The target is dephospho-CoA kinase from Uliginvirus.

Target sequence: MKVIVVVGGRASGRTTISEQLVKALGEEVRVIDMGAVQEVADEMRQVVDSDLEGLSVRLSRIDKLMDELRANPPNVVLHLRTSPHRQHIAVRRRRLPEDDTIRLGFLREQGRYLDAVVPQVSNRIGSFYFPVIVDRGVSLADFLPEIQQVLK

Starting minibinder: MLTRREQRRLRRRLRRLQRRFRRQVRSGSSMSKELIFRARTALKVLELFANGFLSEETMRKLMRKAFGESEGDEEAQRYKRKLMREFLGE

Computed backbone of the complex, before any changes:
């Protein structure tokens, strides 16, 4: 069983790409939307502003997430990178209640942490890091053959 | 920005510090429970830094948070300074 985890910022197209991958790759490949790789990056982003109690809790959670990843690493970490500006437009178009407070600054900071943390997590757990810039009309067809080659 | 060689060096120092910390906790008398909690948290921060997850600026900020930023607890500040000196090789 080969495993791909898809990570990216809010409204970066994770769900859409994940669904397309499932259809294209079939039952021998498991596709995970976000998963523990994303959670580590999100926890790292929040560590900076934590007080002592919060810091301790987040560090323990990061340890647990890293242990889980080392025990069962994905084959590929697909990192969807897009501009925070495009993400902000997509967030606004979705009009979801949980997105009402999302600011461009948050999207920039989230992206910054993903860019810094996801490659390091991939390296530490032995997963293949595959970044894709998903703006300007990039589609699954543009990078699917490379993913299939890596999975061989 | 830590090179792979620097990361390996820091990880070795960290393992030494972790072993000493575990011995100090087992001896059971010289460190307060609060200091043990703060030091344990700090060692996790240093581990993230040694593995390349944190910038030096962020690591130092979190170390200050772990031990407190004021001089109110001299024992904690002395422990922090000793830990950082040994970890960084200063």
């Amino acid at each position: 069983m080969k495993v791909i985890v898809v990570v990216g910022g809010r409204a970066s197209g994770r769900t859409t790409i994940s669904e397309q991958l499932v259809k294209a790759l079939g039952e021998e490949v498991r596709v995970i939307d976000m998963g523990a790789v994303q959670e580590v990056a999100d926890e790292m982003r929040q560590v900076v502003d934590s007080d002592l109690e919060g810091l301790s809790v987040r560090l323990s959670r990061i340890d647990k997430l890293m242990d889980e990843l080392r025990a069962n690493p994905p084959n590929v970490v697909l990192h969807l990178r897009t501009s925070p500006h495009r993400q902000h437009i997509a967030v606004r178009r979705r009009r979801l209640p949980e997105d009402d407070t999302i600011r461009l600054g948050f999207l920039r900071e989230q992206g910054r942490y993903l860019d810094a943390v996801v490659p390091q997590v991939s390296n530490r757990i032995g997963s293949f890091y595959f970044p894709v810039i998903v703006d300007r009309g990039v589609s699954l067809a543009d990078f699917l053959p490379e993913i299939q080659q890596v999975l061989k | 920005m830590l090179t792979r060689r620097e990361q390996r060096r820091l990880r070795r120092r960290l393992r030494r510090l972790q072993r000493r910390f575990r011995r100090q906790v087992r001896s059971g008398s010289s460190m307060s429970k609060e200091l043990i909690f703060r030091a344990r948290t700090a060692l996790k921060v240093l581990e993230l830094f040694a593995n390349g997850f944190l910038s030096e600026e962020t690591m130092r900020k979190l170390m200050r948070k772990a031990f407190g930023e004021s001089e109110g607890d001299e024992e904690a500040q002395r422990y922090k300074r000793k830990l950082m000196r040994e970890f960084l090789g200063e």

All structures and outcomes here come from computation, so they are plausible predictions that no measurement has checked.

## Trial 1: R38E

R38, in the binder's second helix, packs against the target's L52. What happens when R38E reverses its charge?

The edit is predicted to destabilize the complex. E38 makes no lasting contact with the target, and although the binder's E69 now reaches L52, its F53 loses the target's R124. Arginine's long hydrocarbon stem probably covers the leucine better than the shorter glutamate can.

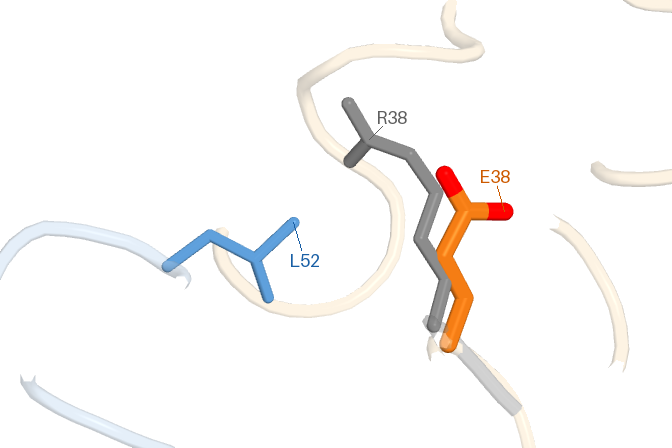
R38E beside the target's L52, with the old side chain gray, the new one orange and target residues blue. Only one of the repeated predictions is pictured each time, with dashes for its possible hydrogen bonds; the text counts only contacts that most of the models share.

## Trial 2: K65V

In the binder's third helix, K65 hydrogen bonds to the target backbone at V48 and S50. How does K65V, with its small nonpolar side chain, compare?

Valine is predicted to stabilize the complex, and this design becomes the current lead. V65 packs against the target's D51, L52 and L55, while the binder's V45 gains contact with L55 and its K61 takes over the hydrogen bond to V48. The binder seems to gain hydrophobic packing at little polar cost.

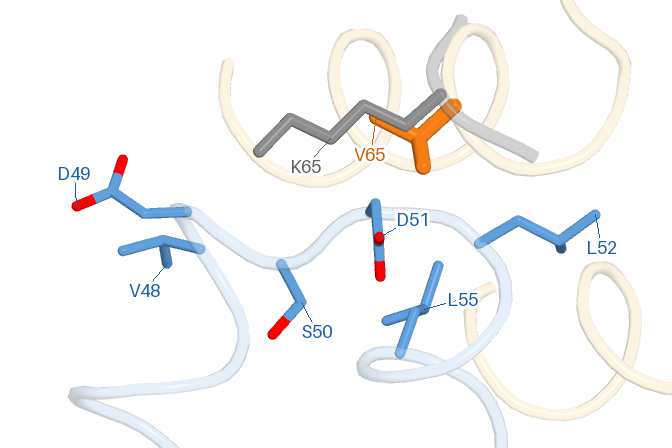
K65V with the target's V48, D49, S50, D51, L52 and L55.

## Trial 3: L10P

L10 sits in the binder's first helix and has no steady contact with the target. Does L10P matter there?

Predicted stability is about the same, so the edit is not kept. P10 makes no steady contact either, though the binder's R4 and Q7 now reach the target's N123 and R124, respectively. Proline usually disrupts helices, and the contacts leave it unclear why no cost appears.

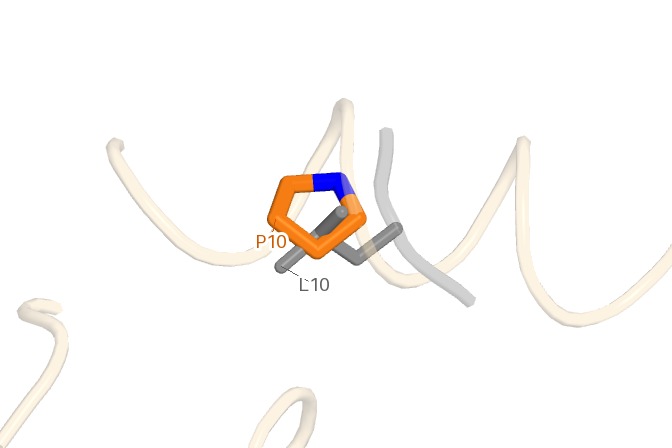
L10P, with no target residue near enough to draw.

## Trial 4: K44Q

The binder's K44, in the second helix, lies against the target's L59 and forms a salt bridge with D63. What does the polar but uncharged K44Q do?

It is predicted to destabilize the complex greatly. Q44 still touches L59 and hydrogen bonds to D63, while a salt bridge between the binder's K61 and the target's D49 disappears. A neutral hydrogen bond appears to be a poor substitute for pairing opposite charges.

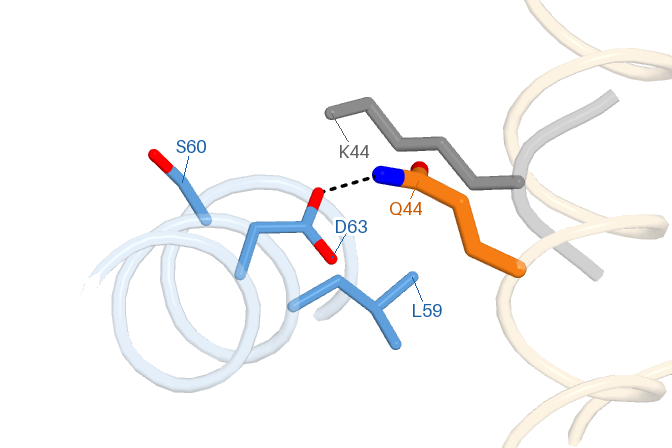
K44Q with the target's L59, S60 and D63.

## Trial 5: F53Q

From the loop after the binder's second helix, F53 packs among the target's M44, V117, Q120, V121 and R124. How does the interface respond to F53Q?

The model predicts a strongly destabilized complex. Q53 finds no steady partner, the binder shifts, and its L48 and V65 lose the target's I62 and L55, respectively. The aromatic ring probably anchors the loop in a largely hydrophobic patch that offers an amide little.

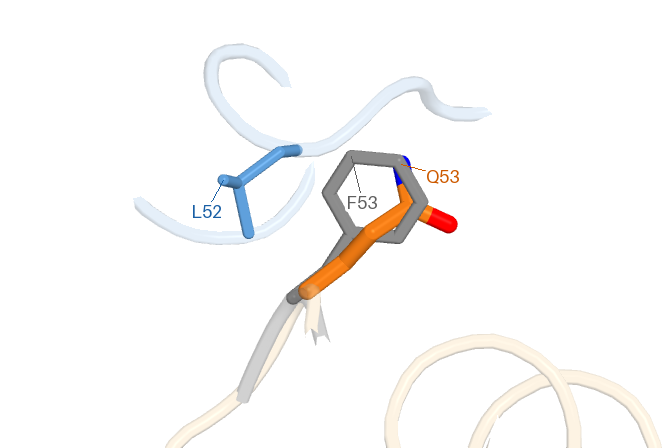
F53Q in an overlay of the two designs, with the target's L52.

## Trial 6: L48M

L48, in the binder's second helix, touches the target's M44, L59 and I62. What follows when L48M exchanges one hydrophobic side chain for another?

The exchange is predicted to stabilize the complex and joins K65V in the current lead. M48 keeps the same partners, while the binder's L54 gains packing against the target's M44 and its R11 against R124. Unbranched, flexible methionine may let the surrounding surfaces settle closer together.

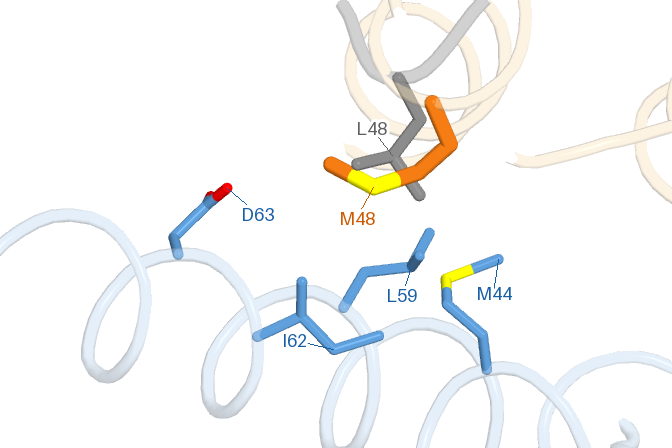
L48M with the target's M44, L59, I62 and D63.

## Trial 7: K44Q with M48 present

The binder's K44 still contacts the target's L59 and pairs with D63. How does K44Q fare with methionine one helical turn away?

Once again, it is predicted to destabilize the complex severely. Q44 keeps only L59, the binder moves, and the packing just gained by its R11 and L54 is lost, as is its F53 contact with the target's V117. The same result in both backgrounds supports a need for positive charge here.

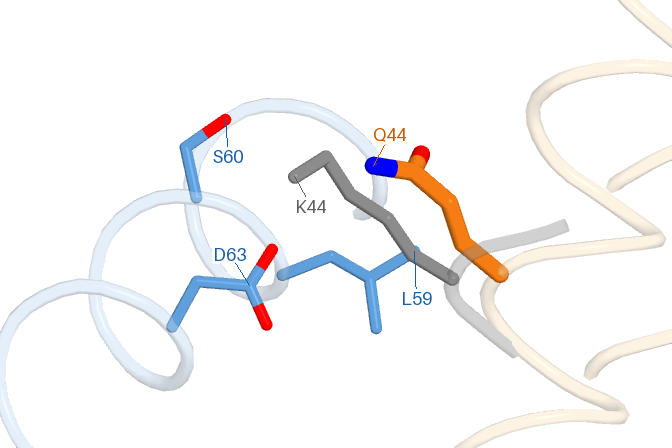
K44Q in the M48 background, with the target's L59, S60 and D63.

## Trial 8: K44Y and N51M

Further along the helix that carries K44 and its contacts with the target's L59 and D63, the binder's N51 rests against the target's R124. What do K44Y and N51M do together?

The pair is predicted to destabilize the complex sharply. The binder shifts, Y44 touches L59 without the salt bridge, and M51 only grazes the target's M66 and R70. Losing lysine's charge is a likely cause, given the K44Q trials, but N51M may contribute.

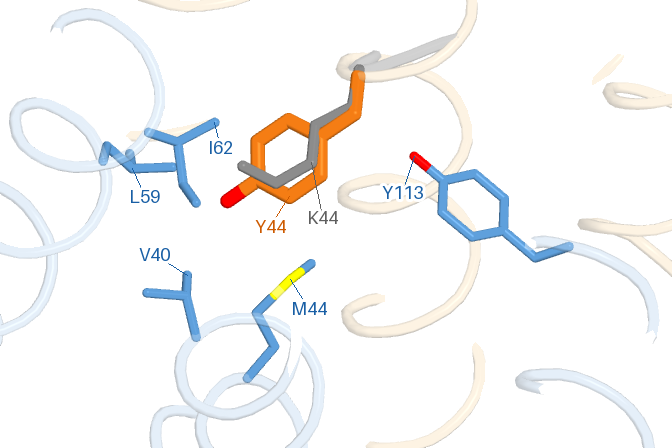
K44Y in an overlay of the two designs, with the target's V40, M44, L59, I62 and Y113.

## Trial 9: G52I

G52, in the binder's loop, only brushes the target's A116 and Q120. What comes of adding a side chain with G52I?

A large destabilization is predicted, even though I52 packs against the target's M44, A116 and V117. Elsewhere, contacts are traded: the binder's V45 and F49 gain packing, while its R11 and T41 lose some. Glycine may permit a backbone turn that branched isoleucine resists, a cost that contacts alone would not reveal.

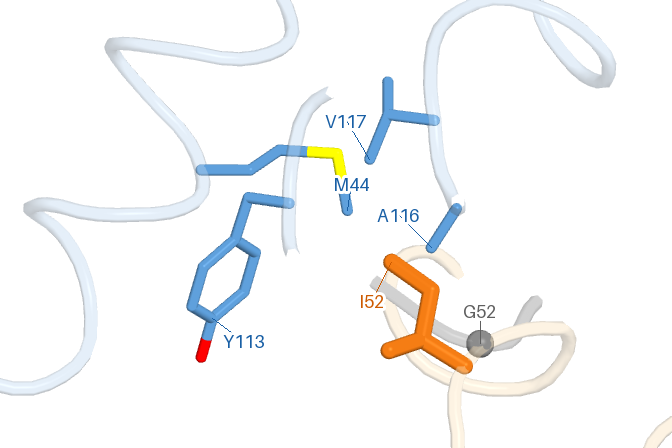
G52I in an overlay of the two designs, with the target's M44, Y113, A116 and V117.

## Trial 10: R11Y and L54K

R11, in the binder's first helix, packs against the target's R124 despite their like charges, and the binder's loop residue L54 touches the target's M44. How do R11Y and L54K play out?

Together they are predicted to destabilize the complex heavily, and the model cannot place the binder reliably. A charge beside the target's nonpolar M44 is a plausible problem, but the two edits cannot be separated.

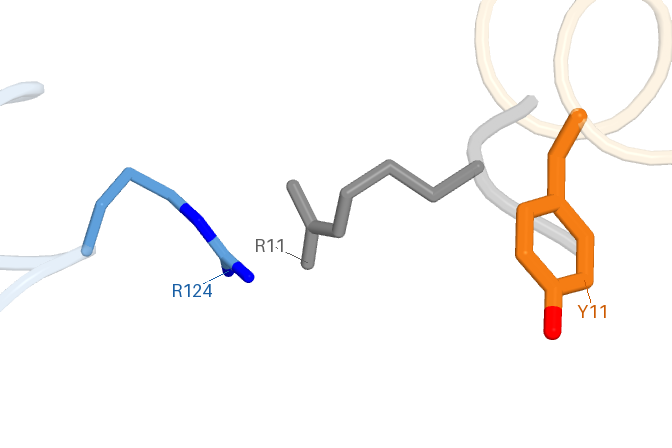
R11Y overlaid on the current lead, with the target's R124.

## Trial 11: A42G and E47R

In the binder's second helix, A42 has no steady target contact, and E47 lies near the target's D63, which is also negative. What is the effect of A42G with E47R?

This combination is predicted to stabilize the complex, and both edits enter the current lead. R47 forms a salt bridge with D63, while G42 stays out of contact. The binder's R4 also engages the target's Q120 and N123, and its N51 hydrogen bonds to R124. Turning repulsion into attraction is an appealing explanation, although neither edit is tested alone.

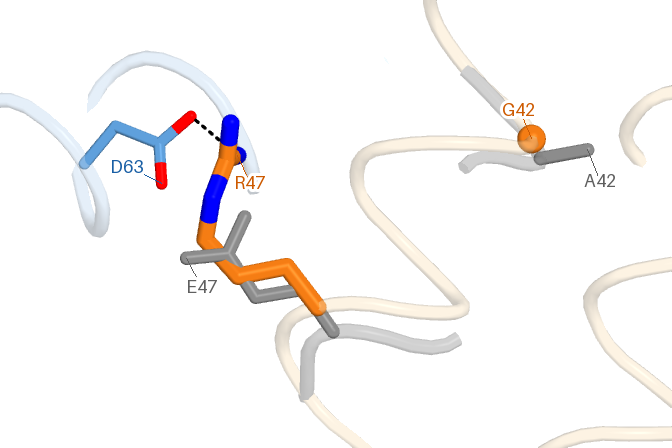
E47R and A42G with the target's D63.

## Trial 12: F37W

F37, in the binder's second helix, lies against the target's L52 and S56. Does the larger ring of F37W change anything?

The predicted stability hardly moves, and phenylalanine stays. W37 retains both partners, adds packing against the target's E53 and hydrogen bonds to S56. The site apparently accommodates either ring, and the extra contacts bring no clear benefit.

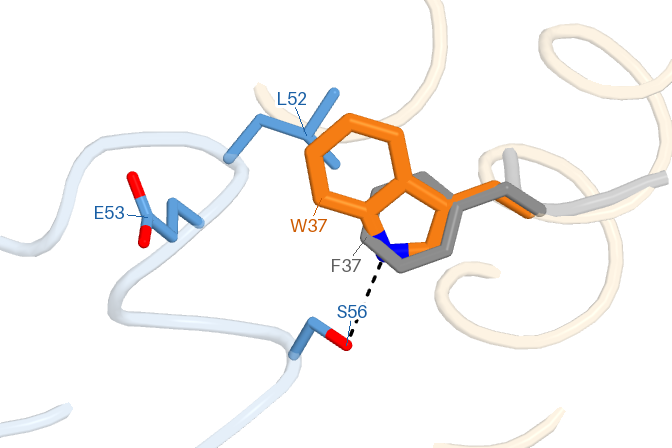
F37W with the target's L52, E53 and S56.

## Trial 13: R11K and R47V

The binder's R11 packs against the target's R124, and its R47 pairs with D63. Where do R11K and R47V take the design?

They are predicted to destabilize the complex substantially. K11 stays near the like charge of R124 without packing against it, V47 makes no steady contact, and the binder's R4 loses the target's Q120 and N123. The missing salt bridge probably matters, but so may the changes along the first helix.

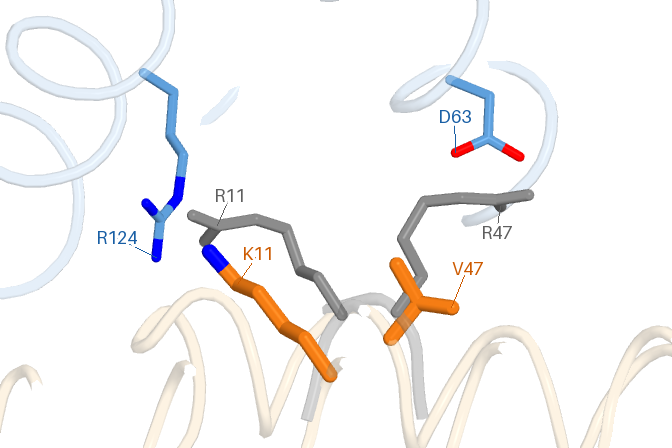
R11K and R47V with the target's D63 and R124.

## Trial 14: V45Y

V45, in the binder's second helix, touches the target's L55. What happens when V45Y puts an aromatic ring there?

The complex is predicted to be greatly destabilized, and no dependable binding arrangement emerges. With no new contacts to inspect, one reasonable guess is that tyrosine is too bulky for the space valine fills.

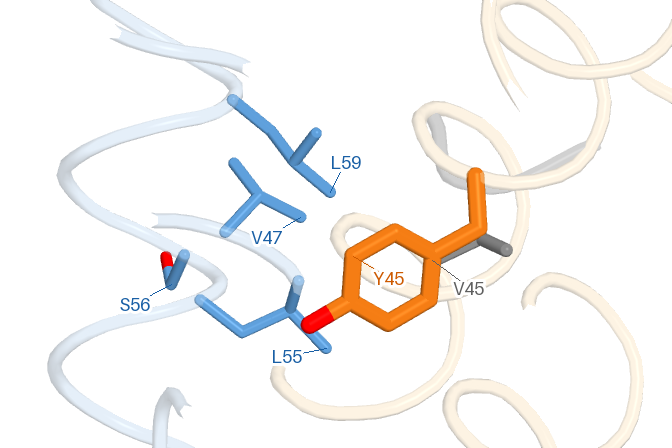
V45Y overlaid on the current lead, with the target's V47, L55, S56 and L59.

## Trial 15: F53K and K61R

The binder's F53 sits among the target's M44, M66, V117, Q120 and V121. In its third helix, K61 hydrogen bonds to the target's V48 backbone and forms a salt bridge with D49. How does the design fare with F53K and K61R?

These edits are predicted to destabilize the complex severely, leaving the binder's placement uncertain. K61R preserves the charge, so suspicion falls on F53K, particularly after the F53Q result, though this trial cannot assign the effect.

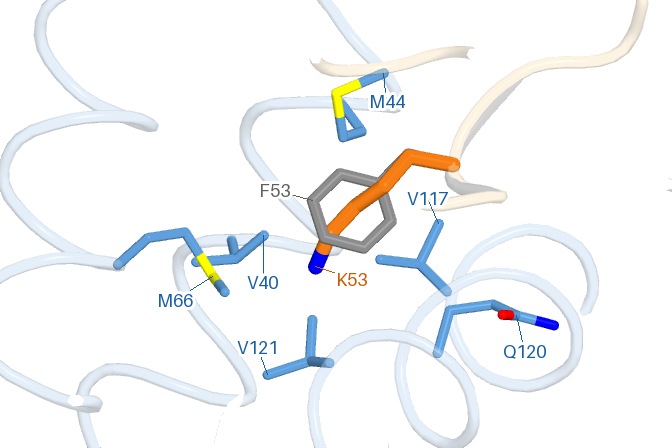
F53K overlaid on the current lead, with the target's V40, M44, M66, V117, Q120 and V121.

## Trial 16: T41V

T41, in the binder's second helix, packs against the target's L52, L55 and S56. What changes when T41V swaps its hydroxyl for a methyl?

Predicted stability is essentially unchanged, and threonine is retained. V41 touches the same residues, suggesting that the shared shape matters more than the hydroxyl.

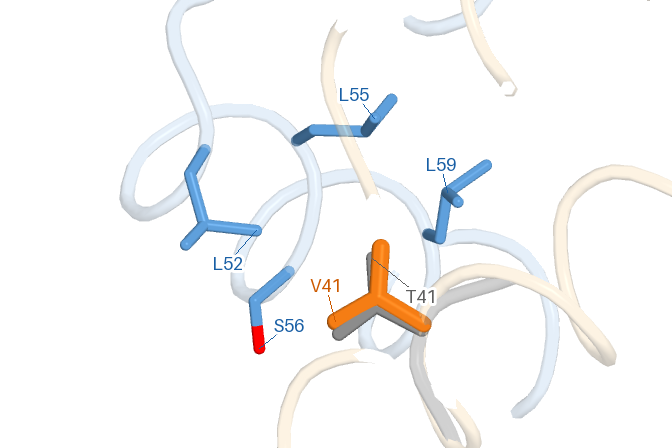
T41V with the target's L52, L55, S56 and L59.

## What the predictions favor

The best design carries A42G, E47R, L48M and K65V. It is predicted to form a much more stable complex than the starting binder, with a confidently modelled interface.

Final sequence: MLTRREQRRLRRRLRRLQRRFRRQVRSGSSMSKELIFRARTGLKVLRMFANGFLSEETMRKLMRVAFGESEGDEEAQRYKRKLMREFLGE

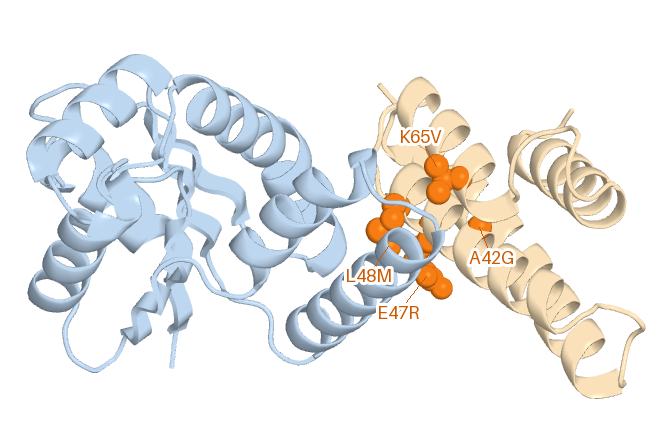
The final complex, with the target pale blue, the binder pale orange and side chains that differ from the start as orange spheres.

The predictions favor well-fitted hydrophobic packing. On the binder, that means phenylalanine at 53 against the target's M44, M66, V117 and V121, methionine at 48 against M44, L59 and I62, and valines at 45 and 65 against L55. Binder position 37 accepts phenylalanine or tryptophan, and 41 accepts threonine or valine.

They also favor positive charge facing the target's D63, from the binder's K44 and probably R47. Arginine is preferred to glutamate at binder position 38, and glycine to isoleucine at 52. The binder's K61 pairs with the target's D49, and its R4, R11 and N51 meet the polar patch of Q120, N123 and R124, though their individual contributions remain untested.

On this evidence, a binder should avoid losing the charge at 44, placing a polar side chain at 53, or adding bulk at 45 or 52.